Q: The target is a DUF982 domain-containing protein from Mesorhizobium: MNDVWFSEPVVIDFEPSGHRKVSSCFEAVECLDLRWPRRARDRAWRSASRVCRDALDGLRSPTEARKTLRKAAKAAGLLA

The starting binder is a nanobody, numbered sequentially along its chain: QVQLQESGGGLVQPGGSLTLSCAASGYSVRHISVGWFRQAPGKENEGVAAIYAYSGRTTYADSVKGRFTISRDNAKDTVYLRMNSLKPEDTAIYYCASGRGLGLNPGLADYWGQGTQVTVSS

A: Every structure and binding effect described here is a computed prediction, not a measurement.

Q: Does the binder edit p.Tyr54Arg leave binding unchanged?

A: No, predicted binding drops sharply. Binder Tyr54, in CDR2, rests against target Phe26, Arg53, Leu56 and Asp57, and its backbone hydrogen-bonds to that aspartate. With arginine, no reliable complex emerges. A positive charge probably suits this partly hydrophobic patch poorly, especially beside target Arg53. The starting design remains the template, the best design so far.

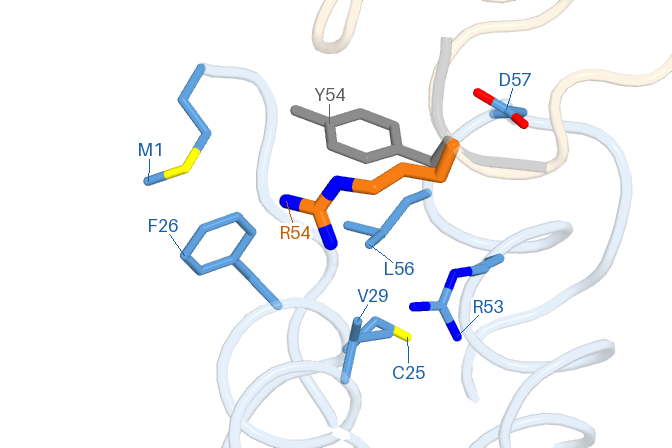
The p.Tyr54Arg edit on the template's pose, with the old side chain gray, the new one orange and target residues, including Phe26, Arg53 and Leu56, blue. Dashes in these pictures mark polar contacts in a single prediction; the text counts only contacts that most of the models share.

Q: Do p.Ser33Pro, p.Ser55Lys, p.Arg57Ile and p.Gly101Ala together improve binding?

A: No, they make predicted binding much worse. In the template, binder Ser55 and Gly101 hydrogen-bond to target Asp57, which binder Ser33 grazes, and binder Arg57 forms a salt bridge with target Asp54. Disrupting this polar network could explain the drop, but the candidate cannot be placed with confidence.

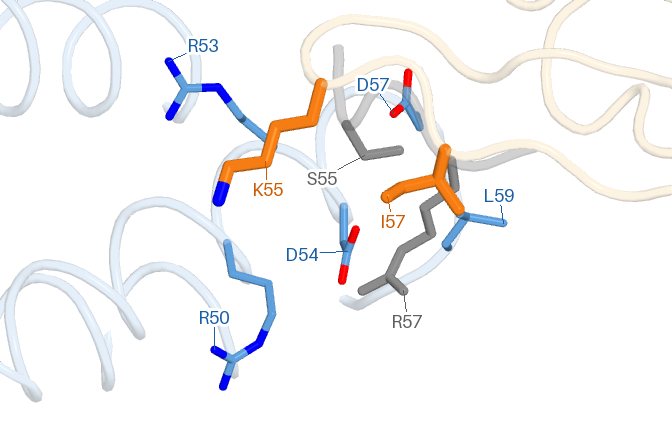
The p.Arg57Ile and p.Ser55Lys edits on the template's pose, near target Asp54 and Asp57.

Q: Do p.Tyr52Leu, p.Tyr54Lys and p.Arg57Met make the binder stick better?

A: No, modelled binding is weaker, and the binder's position is uncertain. CDR2 gives up its salt-bridging arginine, the ring at 54 and Tyr52, which lies against target Asp57 and Leu59. Any of these losses could contribute.

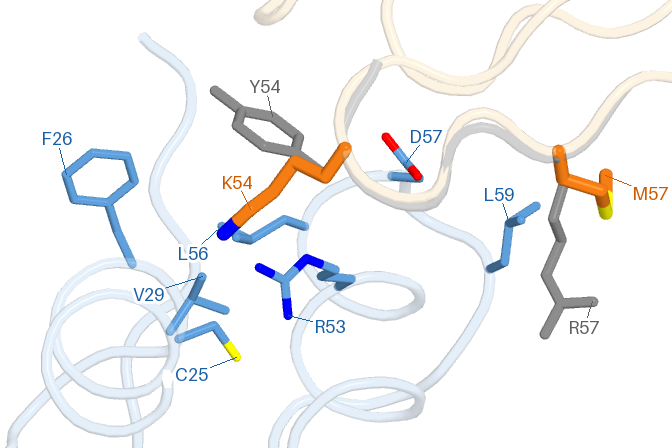
The p.Tyr54Lys and p.Arg57Met edits on the template's pose, near target Phe26, Arg53 and Leu59.

Q: Does the p.Tyr27Val candidate bind less or more avidly than the template?

A: More avidly, by prediction, so it becomes the template. Binder Tyr27, in CDR1, only brushes target Met1, and valine makes no lasting contact. The contacts do not explain the gain.

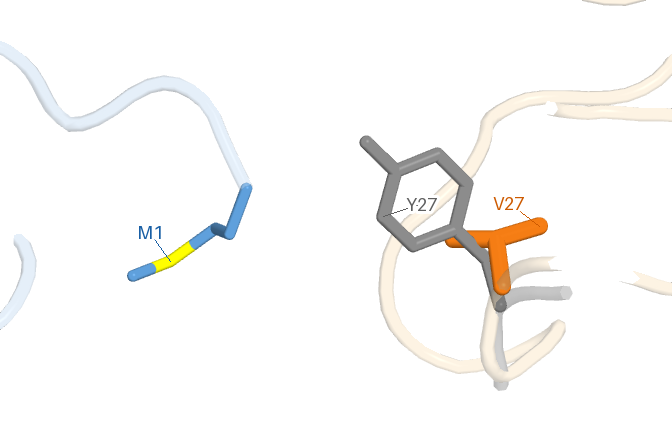
The p.Tyr27Val edit with target Met1.

Q: Does p.Tyr52Leu on its own leave binding unchanged?

A: No, computed binding falls steeply. Leucine keeps the tyrosine's contact with target Leu59 but loses the one with Asp57. This suggests that hydrophobicity alone is insufficient here, and that a broad, flat ring is needed to cover both.

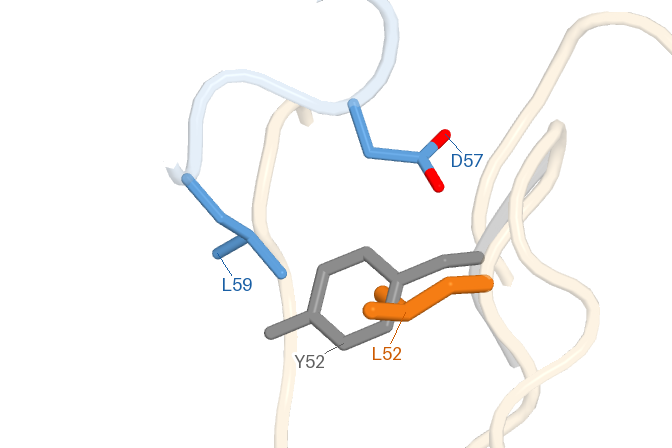
The p.Tyr52Leu edit beside target Asp57 and Leu59.

Q: Do p.Ala53Phe, p.Tyr54Val, p.Gly56Thr and p.Arg57Gly improve binding?

A: No, predicted binding is far worse, with no dependable docking. In the template, binder Ala53 and Tyr54 offer backbone hydrogen bonds to target Asp57, which binder Gly56 skims. Valine has much less packing surface than tyrosine, and glycine cannot form a salt bridge with target Asp54, though the individual effects cannot be separated.

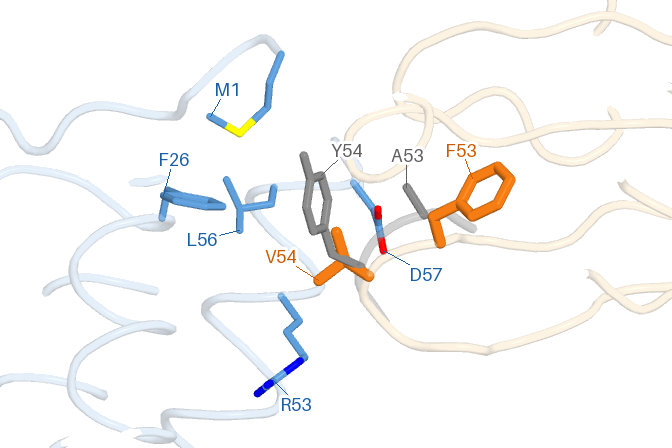
The p.Tyr54Val and p.Ala53Phe edits on the template's pose, near target Phe26, Leu56 and Asp57.

Q: Does p.Arg100Gln make the binder stick better?

A: No, predicted binding stays roughly where it was, and the template keeps arginine. This CDR3 position shifts its hydrogen bond from the backbone of target Ala55 to that of Leu56, while binder Gly101 loses its backbone bond to target Asp57. The positive charge at 100 appears dispensable.

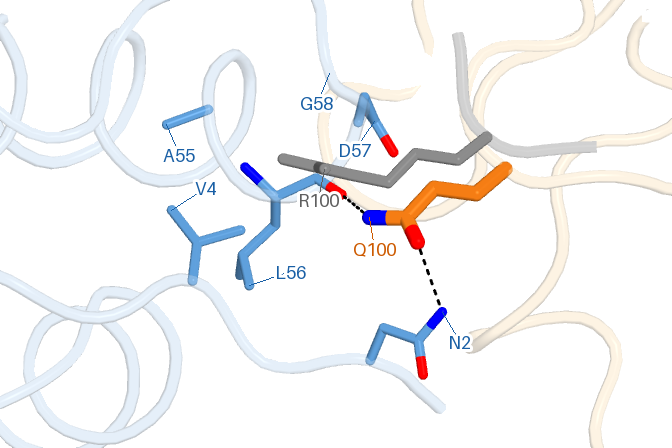
The p.Arg100Gln edit near target Ala55, Leu56 and Asp57.

Q: Does a candidate with p.Ser33Asp, p.Tyr52Arg, p.Tyr54Asp and p.Gly101Leu bind less or more avidly?

A: Far less avidly, the prediction says, and it finds no convincing position. Each replaced residue touches target Asp57 in the template, binder Ser33 only faintly. Swapping packing rings for charges and bringing acids near an aspartate are both plausible penalties.

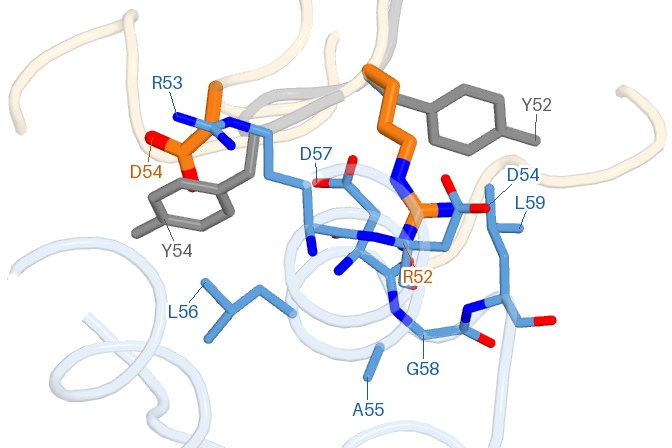
The p.Tyr54Asp and p.Tyr52Arg edits on the template's pose, near target Leu56, Asp57 and Leu59.

Q: Does p.Gly56Lys leave binding unchanged?

A: Yes, modelled binding is about the same, and the edit is not kept. Lysine, like glycine, scarcely meets target Asp57, so it seems to sit at the interface's edge. Binder Arg57 is no longer close to the like-charged target Arg50, without evident benefit.

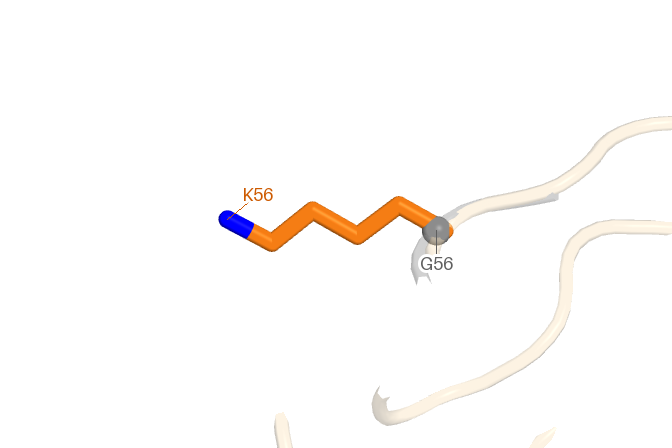
The p.Gly56Lys edit, with no target residue close enough to draw.

Q: Do p.Tyr54His, p.Gly56Thr and p.Arg100Trp improve binding?

A: No, expected binding is much worse, and no trustworthy complex forms. Histidine offers a smaller, more polar ring where binder Tyr54 meets target Arg53, Leu56 and Asp57. Bulky tryptophan replaces the arginine bonded to target Ala55, and threonine may restrict CDR2. Which matters most is unclear.

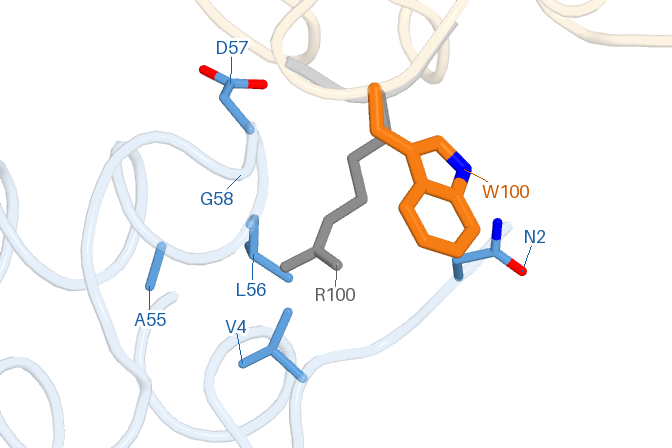
The p.Arg100Trp edit on the template's pose, near target Asn2, Val4 and Ala55.

Q: Do p.Tyr52Lys, p.Ala53Glu, p.Tyr54Arg and p.Arg100Ile make the binder stick better?

A: No, predicted binding weakens greatly, leaving the new contacts unresolved. Flexible, charged side chains replace the rings around target Asp57, and glutamate may repel that aspartate. Isoleucine's side chain also cannot hydrogen-bond to target Ala55.

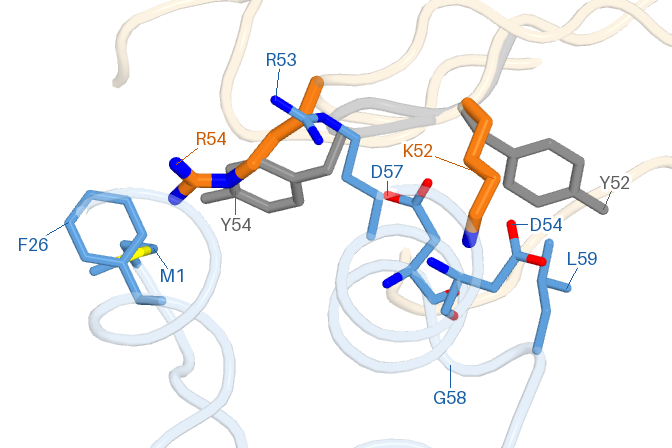
The p.Tyr54Arg and p.Tyr52Lys edits on the template's pose, near target Phe26, Asp57 and Leu59.

Q: With p.Tyr54Phe, p.Arg100Gln and p.Gly101Arg, does the candidate bind less or more avidly?

A: More avidly, as modelled, and all three edits enter the template. Binder Phe54 keeps the tyrosine's contacts and also reaches target Met1 and Phe26, nonpolar partners for a ring without a hydroxyl. Binder Gln100 leaves target Ala55 to lie against Met1 and Asn2, bonding to the latter's backbone.

Binder Arg101 trades glycine's backbone bond with target Asp57 for a bond to the Leu56 backbone and packing along Asp57 and Gly58. Binder Ser55 also gains contact with target Arg53. Since p.Arg100Gln alone is neutral, the gain probably needs at least one of its companions.

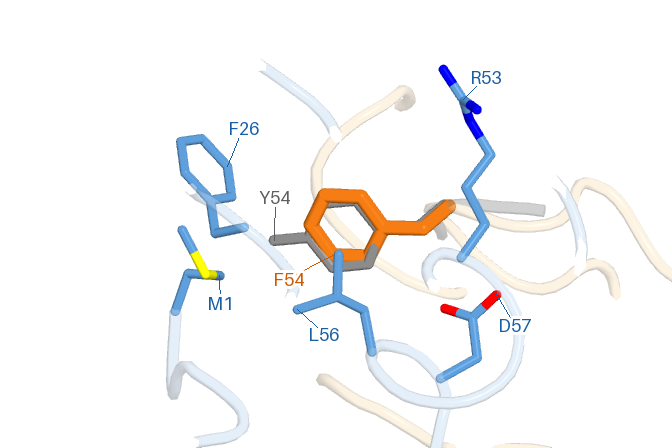
The p.Tyr54Phe edit among target Met1, Phe26, Arg53, Leu56 and Asp57.

Q: Does p.Gly107Glu leave binding unchanged?

A: Yes, computed binding is essentially unchanged, so the template stands. Neither residue at this CDR3 position stays in contact with the target. Binder Arg101 loses its hydrogen bond to target Leu56, apparently at little cost.

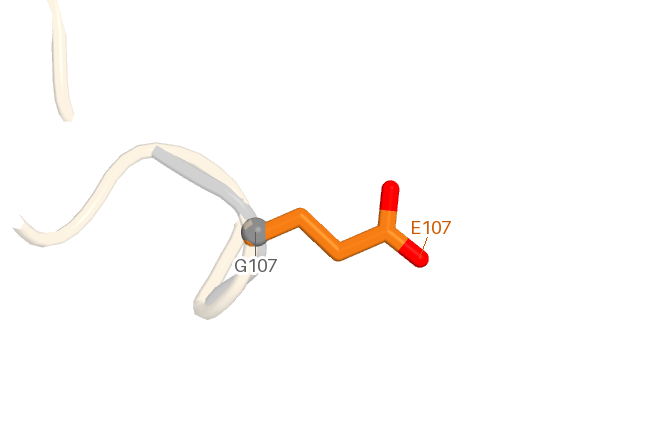
The p.Gly107Glu edit, with no target residue near enough to show.

Q: Do p.Val27Gln, p.His31Phe, p.Ala53Tyr and p.Pro106Leu improve binding?

A: Yes, predicted binding improves, and this candidate becomes the template. In CDR1, Phe31 settles against target Met1 and Phe26, where histidine had no stable contact, and binder Arg101 gains a bond to the backbone of target Asn2. Meanwhile, binder Tyr53 loses alanine's backbone bond to target Asp57, and binder Phe54 lets go of target Met1. Binder positions 27 and 106 still make no lasting contact. The new hydrophobic packing is a plausible cause, but no edit is isolated.

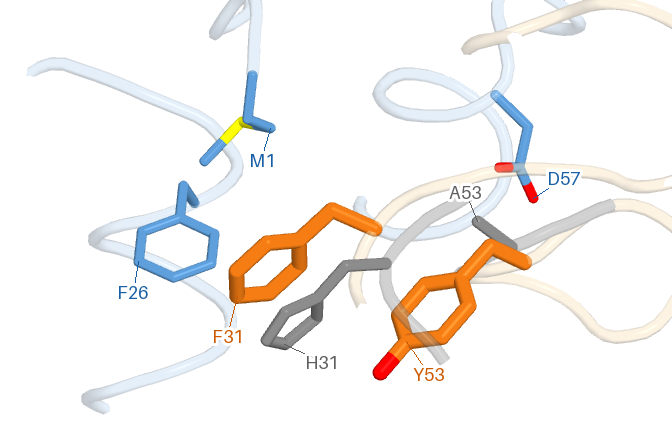
The p.His31Phe and p.Ala53Tyr edits with target Met1, Phe26 and Asp57.

Q: Does p.Tyr52Phe make the binder stick better?

A: No, modelled binding stays about level, and the template keeps tyrosine. Phenylalanine still covers target Asp57 and Leu59, and binder Phe54 regains target Met1. Set beside the leucine result, this suggests that the ring matters and its hydroxyl adds little.

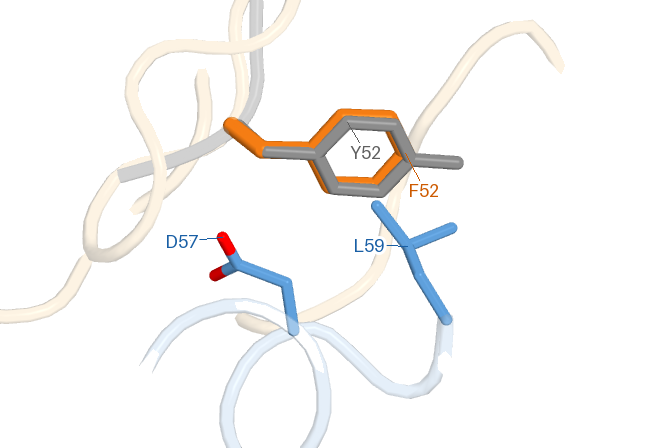
The p.Tyr52Phe edit beside target Asp57 and Leu59.

Q: Does a candidate with p.Phe31Leu, p.Phe54Trp, p.Ser55Gly and p.Arg57Met bind less or more avidly?

A: Much less avidly, by prediction, with no credible bound arrangement. The binder loses the serine hydroxyl that bonds to target Asp57 and the charge that pairs with target Asp54. Both phenylalanines against target Phe26 change too, so tryptophan's bulk cannot be singled out.

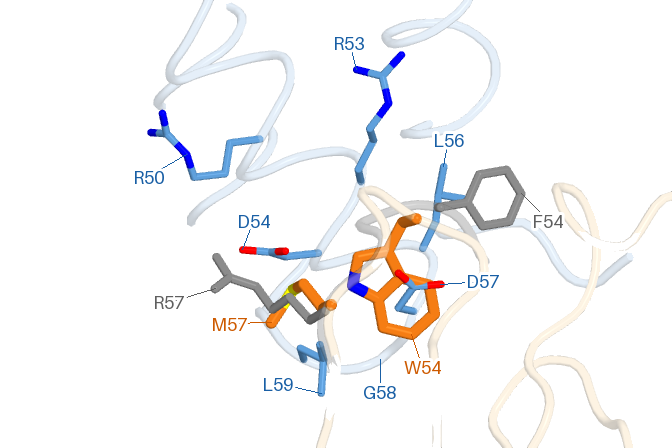
The p.Phe54Trp and p.Arg57Met edits on the template's pose, near target Arg53, Asp54 and Asp57.

Q: Do p.Tyr53Ala, p.Arg57Ser and p.Arg101Gly leave binding unchanged?

A: No, predicted binding goes down. Binder Ser57 loses arginine's hold on target Asp54 and Leu59. Binder Gly101 merely grazes target Asp57, giving up bonds to Asn2 and Leu56, and binder Phe31 leaves target Met1 and Phe26. These losses seem to outweigh the gains, which include binder Ala53's restored backbone bond to target Asp57.

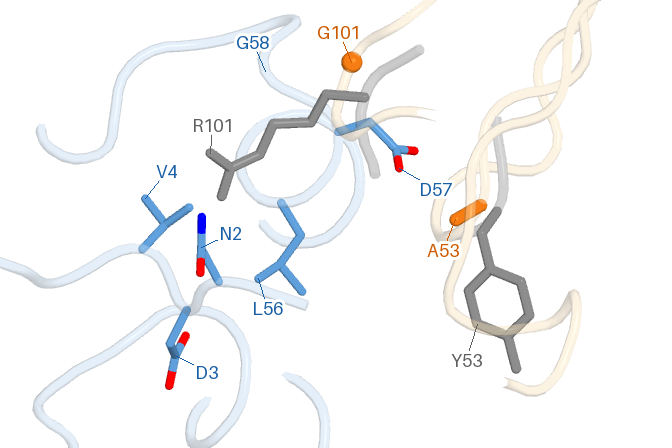
The p.Arg101Gly and p.Tyr53Ala edits near target Asn2, Leu56, Asp57 and Gly58.

Q: Do p.Phe31Asn, p.Phe54Tyr, p.Gly56Trp and p.Arg57Ser improve binding?

A: No, computed binding is far worse. The more polar residues at binder positions 31 and 54 both lose target Phe26, and the salt bridge to target Asp54 becomes a serine hydrogen bond. Binder Trp56 hardly reaches the target, while binder Gln100 and Arg101 lose their bonds to target Asn2. The damage is probably shared.

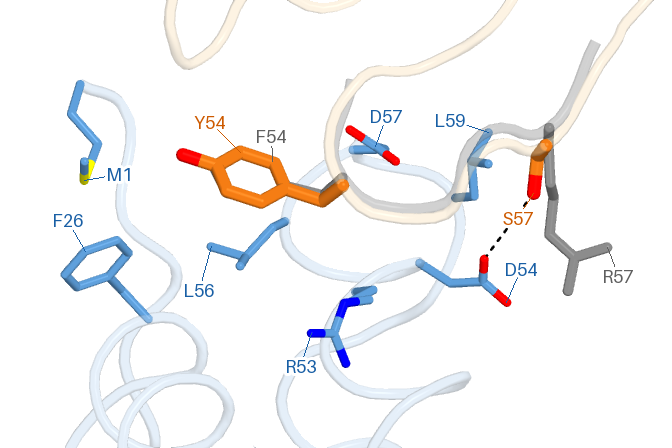
The p.Phe54Tyr and p.Arg57Ser edits near target Phe26, Asp54 and Asp57.

Q: Which design is best overall?

A: The template formed by adding p.Val27Gln, p.His31Phe, p.Ala53Tyr and p.Pro106Leu, which also carries p.Tyr54Phe, p.Arg100Gln and p.Gly101Arg. It is predicted to bind far better than the start, with moderate confidence in its interface.

Its sequence is: QVQLQESGGGLVQPGGSLTLSCAASGQSVRFISVGWFRQAPGKENEGVAAIYYFSGRTTYADSVKGRFTISRDNAKDTVYLRMNSLKPEDTAIYYCASGQRLGLNLGLADYWGQGTQVTVSS

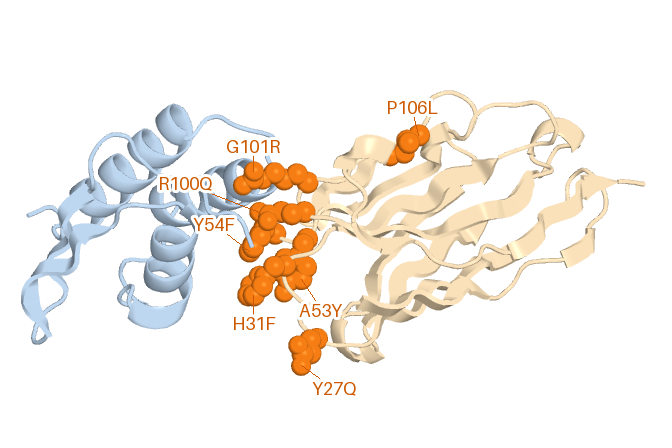
The whole final complex, with the target pale blue, the binder pale orange and side chains that differ from the start as orange spheres.

Q: What does this target want from a binder?

A: The predictions favor a CDR2 gathered around target Asp57. That means tyrosine or phenylalanine at binder positions 52 and 54, a hydrogen-bonding serine at 55, and arginine at 57 to pair with target Asp54, despite nearby target Arg50 and Arg60. They also favor nonpolar rings at binder 31 and 54 against the target's Met1 and Phe26 patch, and long hydrogen-bond donors, Gln100 and Arg101, reaching the target's backbone. Support for the choices at 31, 55, 57, 100 and 101 comes from combined edits, so it is less certain.

The predictions disfavor leucine at binder 52, charged replacements for the rings at 52 and 54, and combinations that strip out binder Ser55 or Arg57.